Biochemist: The target is a phenylacetic acid degradation-related protein from Tepidanaerobacter acetatoxydans: MTTNNGVTIDFLKNINSPFDKKLGLRVVEVERGKAVIELNIKQEFLNSNGIIHGGLTASLCDTAMGASAMTLGVNPLTVEMKVNYLSPGGTDGKFIAVGRVIKEGRTLIFAESEIYYNDKLIAKSIGTYIVKQPREIVG

The starting nanobody, numbered sequentially, is: EVQLVESGGGLVQTGDSLRLSCAASGSTSNFLLMAWFRQAPGKQRELVARVMLGGNTYYADFAKVRFTISRDTAKQTVYLQMSSLRPEDTAVYYCAVANLVNEYWGQGTQVTVSS

Predicted starting complex, target first:
Amino acid sequence: MTTNNGVTIDFLKNINSPFDKKLGLRVVEVERGKAVIELNIKQEFLNSNGIIHGGLTASLCDTAMGASAMTLGVNPLTVEMKVNYLSPGGTDGKFIAVGRVIKEGRTLIFAESEIYYNDKLIAKSIGTYIVKQPREIVG
Amino acid sequence: EVQLVESGGGLVQTGDSLRLSCAASGSTSNFLLMAWFRQAPGKQRELVARVMLGGNTYYADFAKVRFTISRDTAKQTVYLQMSSLRPEDTAVYYCAVANLVNEYWGQGTQVTVSS
Repeated sequence: MTTNNGVTIDFLKNINSPFDKKLGLRVVEVERGKAVIELNIKQEFLNSNGIIHGGLTASLCDTAMGASAMTLGVNPLTVEMKVNYLSPGGTDGKFIAVGRVIKEGRTLIFAESEIYYNDKLIAKSIGTYIVKQPREIVG
Repeated sequence: EVQLVESGGGLVQTGDSLRLSCAASGSTSNFLLMAWFRQAPGKQRELVARVMLGGNTYYADFAKVRFTISRDTAKQTVYLQMSSLRPEDTAVYYCAVANLVNEYWGQGTQVTVSS
């Protein structure tokens, strides 16, 4: 029985998010406990009122916090996230998301994120992430 | 366009040491993960070691004692220090780097360990 070569590559794909790639996210900066990402605003991100869908903003918050946790060398899973929507932002240009680890526990990581449009804070979130054990790669 | 340039492979004898290097260019941001894989003839590619931006490392069991992975974030470079090499370490060694949306692979560098 031949080993599936895709199992070895799946380790790398677990830190690559197909959803974030589909959105067109770009990593601007990472350092321990912090991640900065950007997203170009597209027409398909708008809701029926012609403003950015709240779910898109929430996804950006989640990705920024998750990425900040990943800089600690762990594979986080979202347990809980609260998003405060402060402003609708805009319909063109880009969003900047900043994620920061607030507290690094043994099994739980607490993080926060901020979303900016033209240097204006448009959303603030906090979240809890559970540390997923590294998956074993079978050759 | 991200490009990876591997170096440091070669032919050595049992017990020797080698240091592999892999420099990434063409990226405007740091990578969350840098790693070394290897593939021996007729075998599947397997992880040797990986290092996260935060410094956390993971090693395959065969590598834990004899190999050390490290990275230089300013140079966008990952290293694999291999000590006490054995014939079974003979393989093509590949570097890989990843962020949230993309992964990139080097072309590989041959390491051959003779008796």

Structural biologist: All structures and outcomes here are computational predictions, not measurements.

Biochemist: In the binder's CDR1, N30 hydrogen-bonds to the backbone of target V30, and in CDR3, E103 rests against target L12. Would you expect N30S/E103A to destabilise the complex?

Structural biologist: Yes, it is likely destabilised, and no reliable binding mode emerges. Both side chains shorten and may fall short of their partners, but either could be responsible.

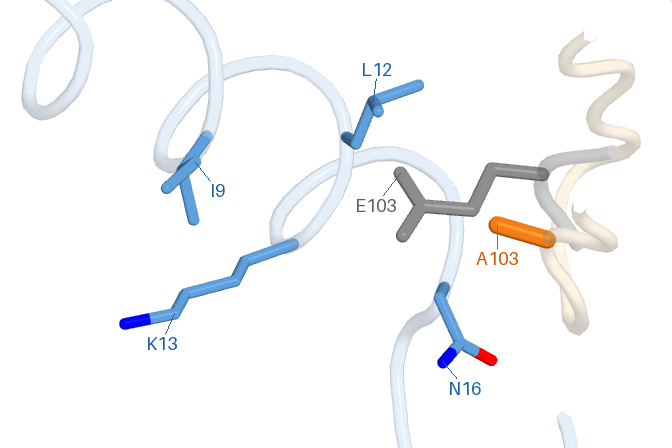
E103A near target I9, L12, K13 and N16, with the old side chain gray, the new one orange and target residues blue. In every panel, a dashed line is a polar contact in that particular model; the description keeps to bonds found in a majority of the models.

Biochemist: G54 in CDR2 makes a backbone-to-backbone hydrogen bond with target T71. How would you classify G54K: affinity-enhancing, affinity-reducing or neutral?

Structural biologist: Affinity-reducing, by prediction, with no dependable placement. A long, positive lysine may fit poorly where the backbones approach closely, especially near target R32.

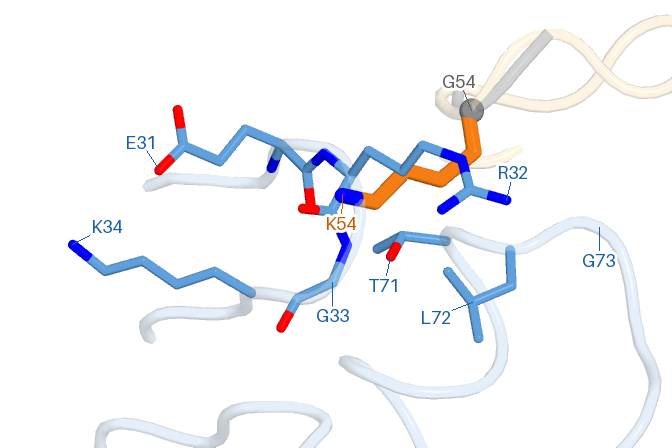
G54K overlaid on the parent's pose, near target R32, T71 and L72.

Biochemist: S29 in CDR1 only grazes target V27, V28 and E29. Does S29R make the binder less effective?

Structural biologist: No, it is predicted to be more effective, and becomes the parent. R29 lies against target E29 and forms backbone hydrogen bonds with V28 and V30. Pairing with that exposed strand, helped by opposite charges, probably outweighs the contacts lost with target L12 and I15.

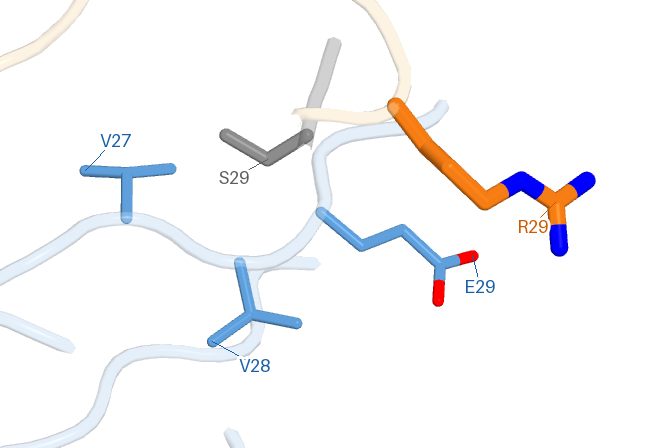
S29R beside target V27, V28 and E29.

Biochemist: Binder G54 bonds to target T71, framework-adjacent Y59 has no steady contact, and N99 in CDR3 sits against target V27. Would G54N/Y59H/N99Y destabilise the complex?

Structural biologist: Yes, the prediction is much worse, with no trustworthy pose. Extra bulk at 54 or 99 could crowd the interface, though the three effects cannot be separated.

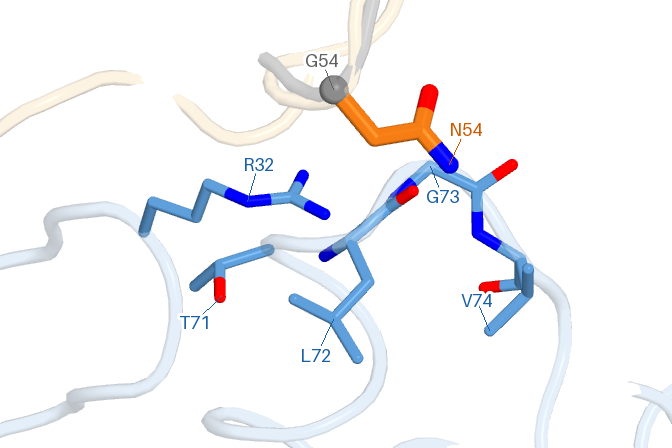
G54N superposed on the parent's pose, near target R32, T71 and G73.

Biochemist: L53 in CDR2 touches target V30, E31 and T71, while binder N99 meets target V27. How would you classify L53Q/N99F?

Structural biologist: Strongly affinity-reducing in the prediction, which cannot place it reliably. Glutamine brings a polar group to a partly nonpolar patch, and a ring at 99 may be too large.

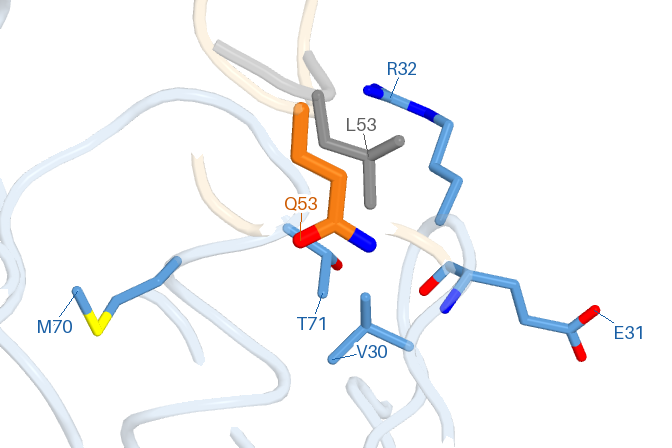
L53Q overlaid on the parent's pose, near target V30, E31 and T71.

Biochemist: Binder R29 pairs with the target strand at V28 to V30, and Y58 in CDR2 brushes target I137. L100 in CDR3 bonds backbone-to-backbone with target S17 and contacts V27 and M70. Is R29Y/Y58D/L100I less effective?

Structural biologist: Yes, far less by prediction, and its position is uncertain. Losing the positive charge beside target E29 may hurt, as may isoleucine's branching close to the backbone.

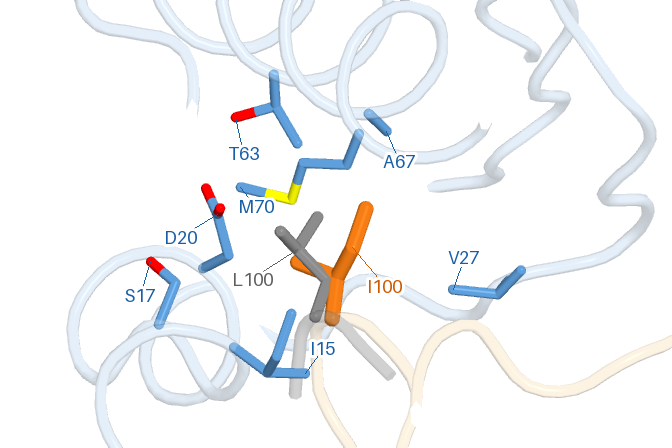
L100I among target S17, V27, A67 and M70.

Biochemist: Binder N30 now just skims target V30, and R50 in CDR2 lies against target F11. Would you expect N30M/R50M to destabilise the complex?

Structural biologist: Yes, probably severely; no convincing complex forms. Methionine has neither asparagine's amide nor arginine's flat, charged tip, which can suit an aromatic ring. Which loss matters is unclear.

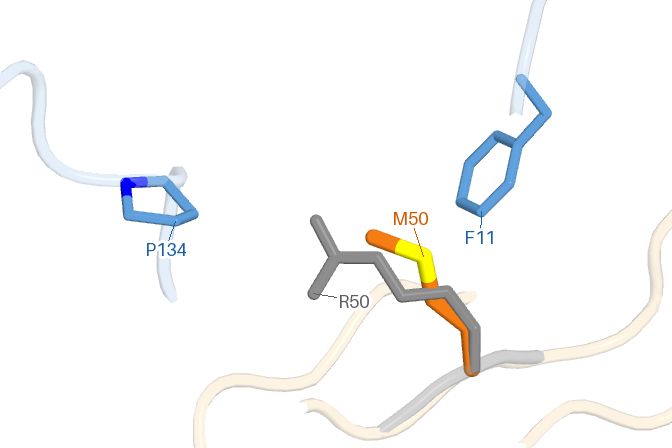
R50M superposed on the parent's pose, near target F11 and P134.

Biochemist: L32 in CDR1 contacts target V30, M70 and T71; V101 in CDR3 contacts target D20, K21 and L25. How would you classify L32I/V101F?

Structural biologist: Predicted to be strongly affinity-reducing, without a settled pose. Both residues stay hydrophobic, so shape probably matters at one or both sites.

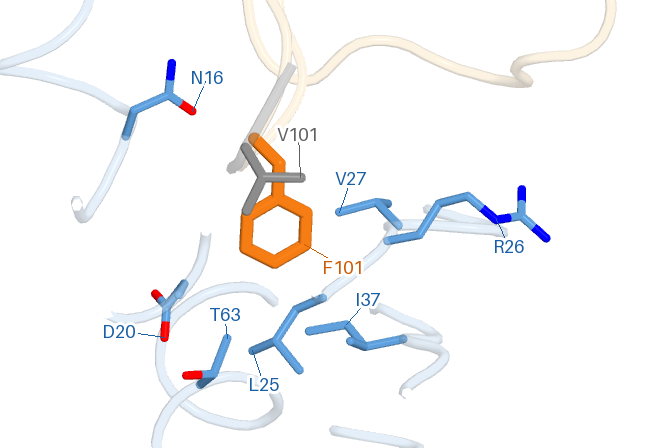
V101F near target D20, L25, R26 and V27.

Biochemist: S27 in CDR1 scarcely reaches target V28, and binder L53 touches target V30, E31 and T71. Does S27D/L53V make binding less effective?

Structural biologist: No, predicted binding is far better, and this becomes the parent. D27 has no steady contact, while V53 keeps leucine's partners. The pose shifts, letting binder N30 hydrogen-bond to the backbone of target V27 and nestle against V27 and V28. The smaller valine may permit that shift, though it is not tested alone.

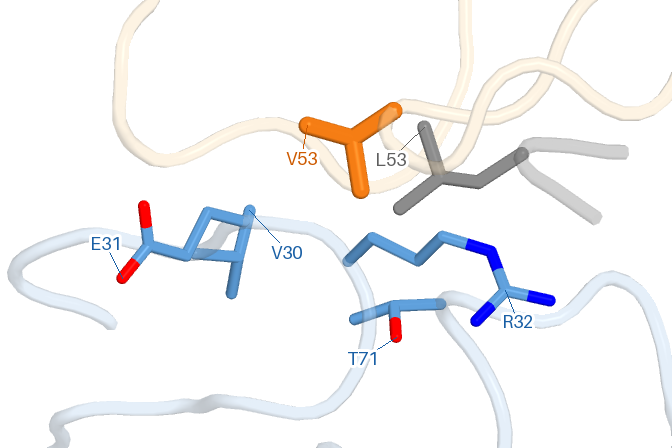
L53V beside target V30, E31, R32 and T71.

Biochemist: Binder N30 holds that new bond, N99 touches target V27, and L100 bonds to target S17 and contacts M70. Would N30R/N99D/L100S destabilise the complex?

Structural biologist: Yes, the model suggests a large loss. R30 keeps only target V28, D99 barely reaches I15 and N16, and S100 touches V27 without the S17 bond. Binder L32 and V101 also lose contacts. N56 gains bonds to target R32 and L72, apparently too little to offset the loosened CDR1 and CDR3.

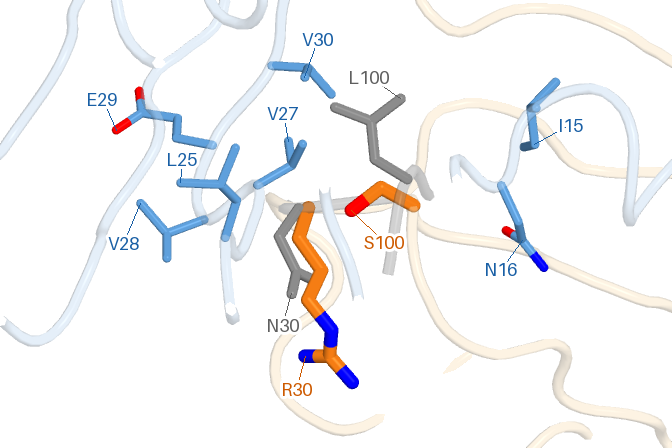
L100S and N30R near target I15, V27, V28 and V30.

Biochemist: How would you classify N30Y alone, replacing the asparagine that bonds to target V27 and touches V28?

Structural biologist: Affinity-reducing, as modelled. Y30 still touches both valines, but the hydrogen bond goes, as do binder R29's bond to target V30 and L32's contact with T71. A compact amide probably holds the loop against the strand better than a ring.

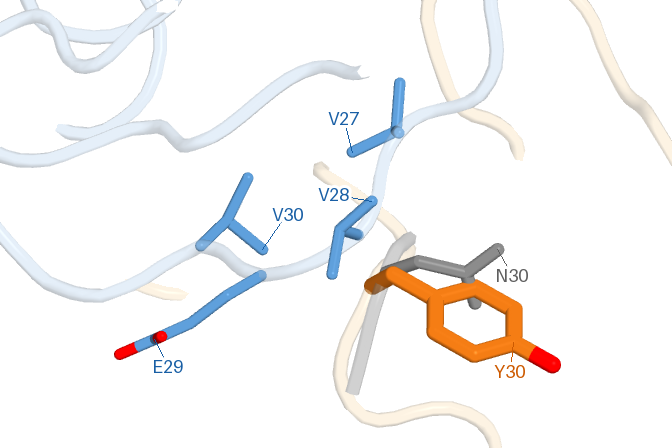
N30Y along target V27, V28, E29 and V30.

Biochemist: Binder D27 has no steady partner, F31 in CDR1 grazes target V30, and G54 bonds to target T71. Is D27S/F31M/G54S less effective?

Structural biologist: No, it is computed to be more effective and is the new parent. Positions 27 and 31 still touch little or nothing. S54 bonds to the backbone of target T71 and contacts R32. Binder F37 gains target F11, M52 gains T71, and N56 bonds to the backbone of L72. Serine seems small enough to fit while adding contact, though the credit may be shared. Restoring S27 also suggests the aspartate was dispensable.

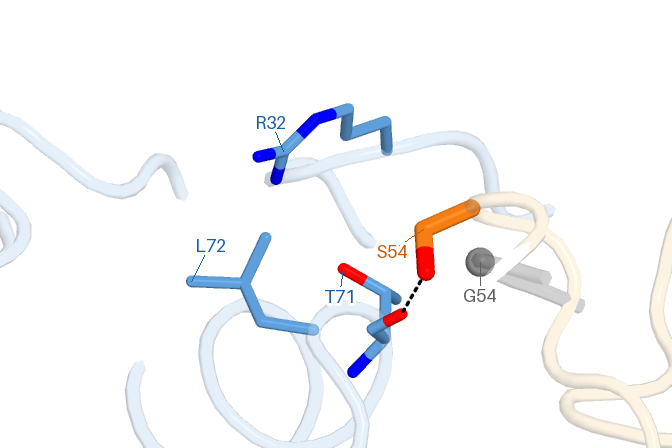
G54S beside target R32, T71 and L72.

Biochemist: T57 in CDR2 only brushes target E136. Would you expect T57G to destabilise the complex?

Structural biologist: Yes, that is the prediction. G57 has no steady contact, and binder M52 loses target T71. So faint an original contact explains little; glycine may instead make CDR2 too flexible.

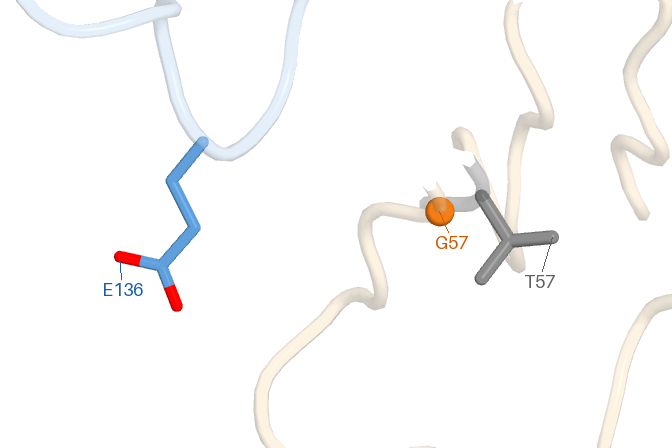
T57G near target E136.

Biochemist: Binder R50 contacts target F11, V53 touches V30, E31 and T71, and S54 engages R32 and T71. How would you classify R50Y/V53K/S54I?

Structural biologist: Strongly affinity-reducing, according to the model. The nanobody sits differently, with Y50 against target V79 and I130, and neither K53 nor I54 in steady contact. Larger residues at 53 and 54 may no longer fit the original site.

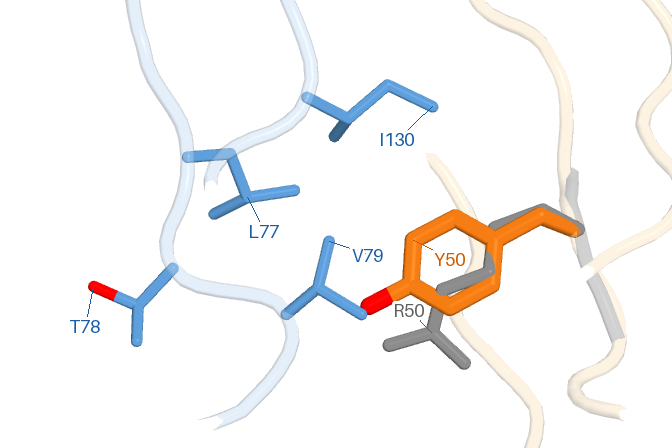
R50Y near target V79 and I130, with the parent overlaid on the new pose.

Biochemist: L33 in CDR1 sits against target F11 and I15. Does L33S make the binder less effective?

Structural biologist: Yes, predicted binding is far weaker, with no credible pose. A small, polar serine probably cannot cover this hydrophobic face of the helix.

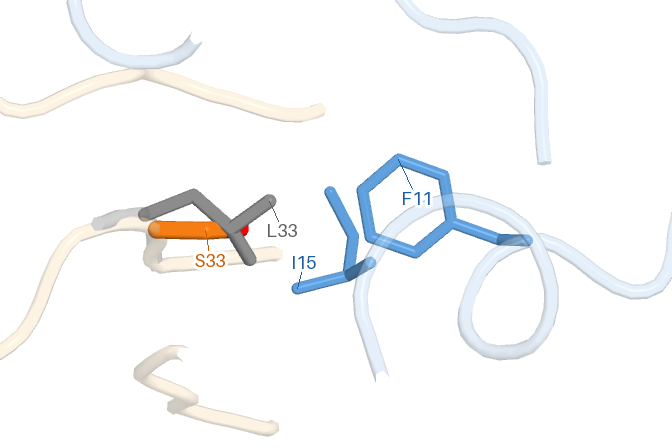
L33S superposed on the parent's pose, near target F11 and I15.

Biochemist: Which design is best overall?

Structural biologist: The one carrying S29R/F31M/L53V/G54S. It is predicted to bind far better than the start, with a confidently modelled interface: EVQLVESGGGLVQTGDSLRLSCAASGSTRNMLLMAWFRQAPGKQRELVARVMVSGNTYYADFAKVRFTISRDTAKQTVYLQMSSLRPEDTAVYYCAVANLVNEYWGQGTQVTVSS

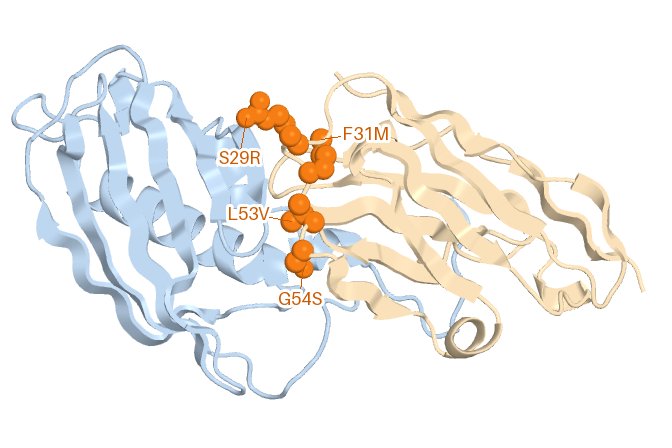
The final complex, with the target pale blue, the binder pale orange and side chains differing from the start as orange spheres.

Biochemist: What does this target want from a binder?

Structural biologist: The predictions favor hydrophobic cover for the helix bearing target F11, L12 and I15, notably from binder L33, supported by F37, L47, R50 and W105. Along target V27 to V30, they favor backbone hydrogen bonds, with arginine at binder 29 forming a salt bridge to E29 and asparagine at 30.

Around target T71, the best design uses leucine at 32, valine at 53 and serine at 54, with N56 bonding to L72. In CDR3 it keeps N99, L100 and V101 against target N16, S17, V27 and D20.

Single mutations argue against serine at 33, tyrosine at 30, lysine at 54 and glycine at 57. Rings at 99 or 101 and replacements at 50 or 100 also look unfavorable, but that evidence comes only from combined mutations.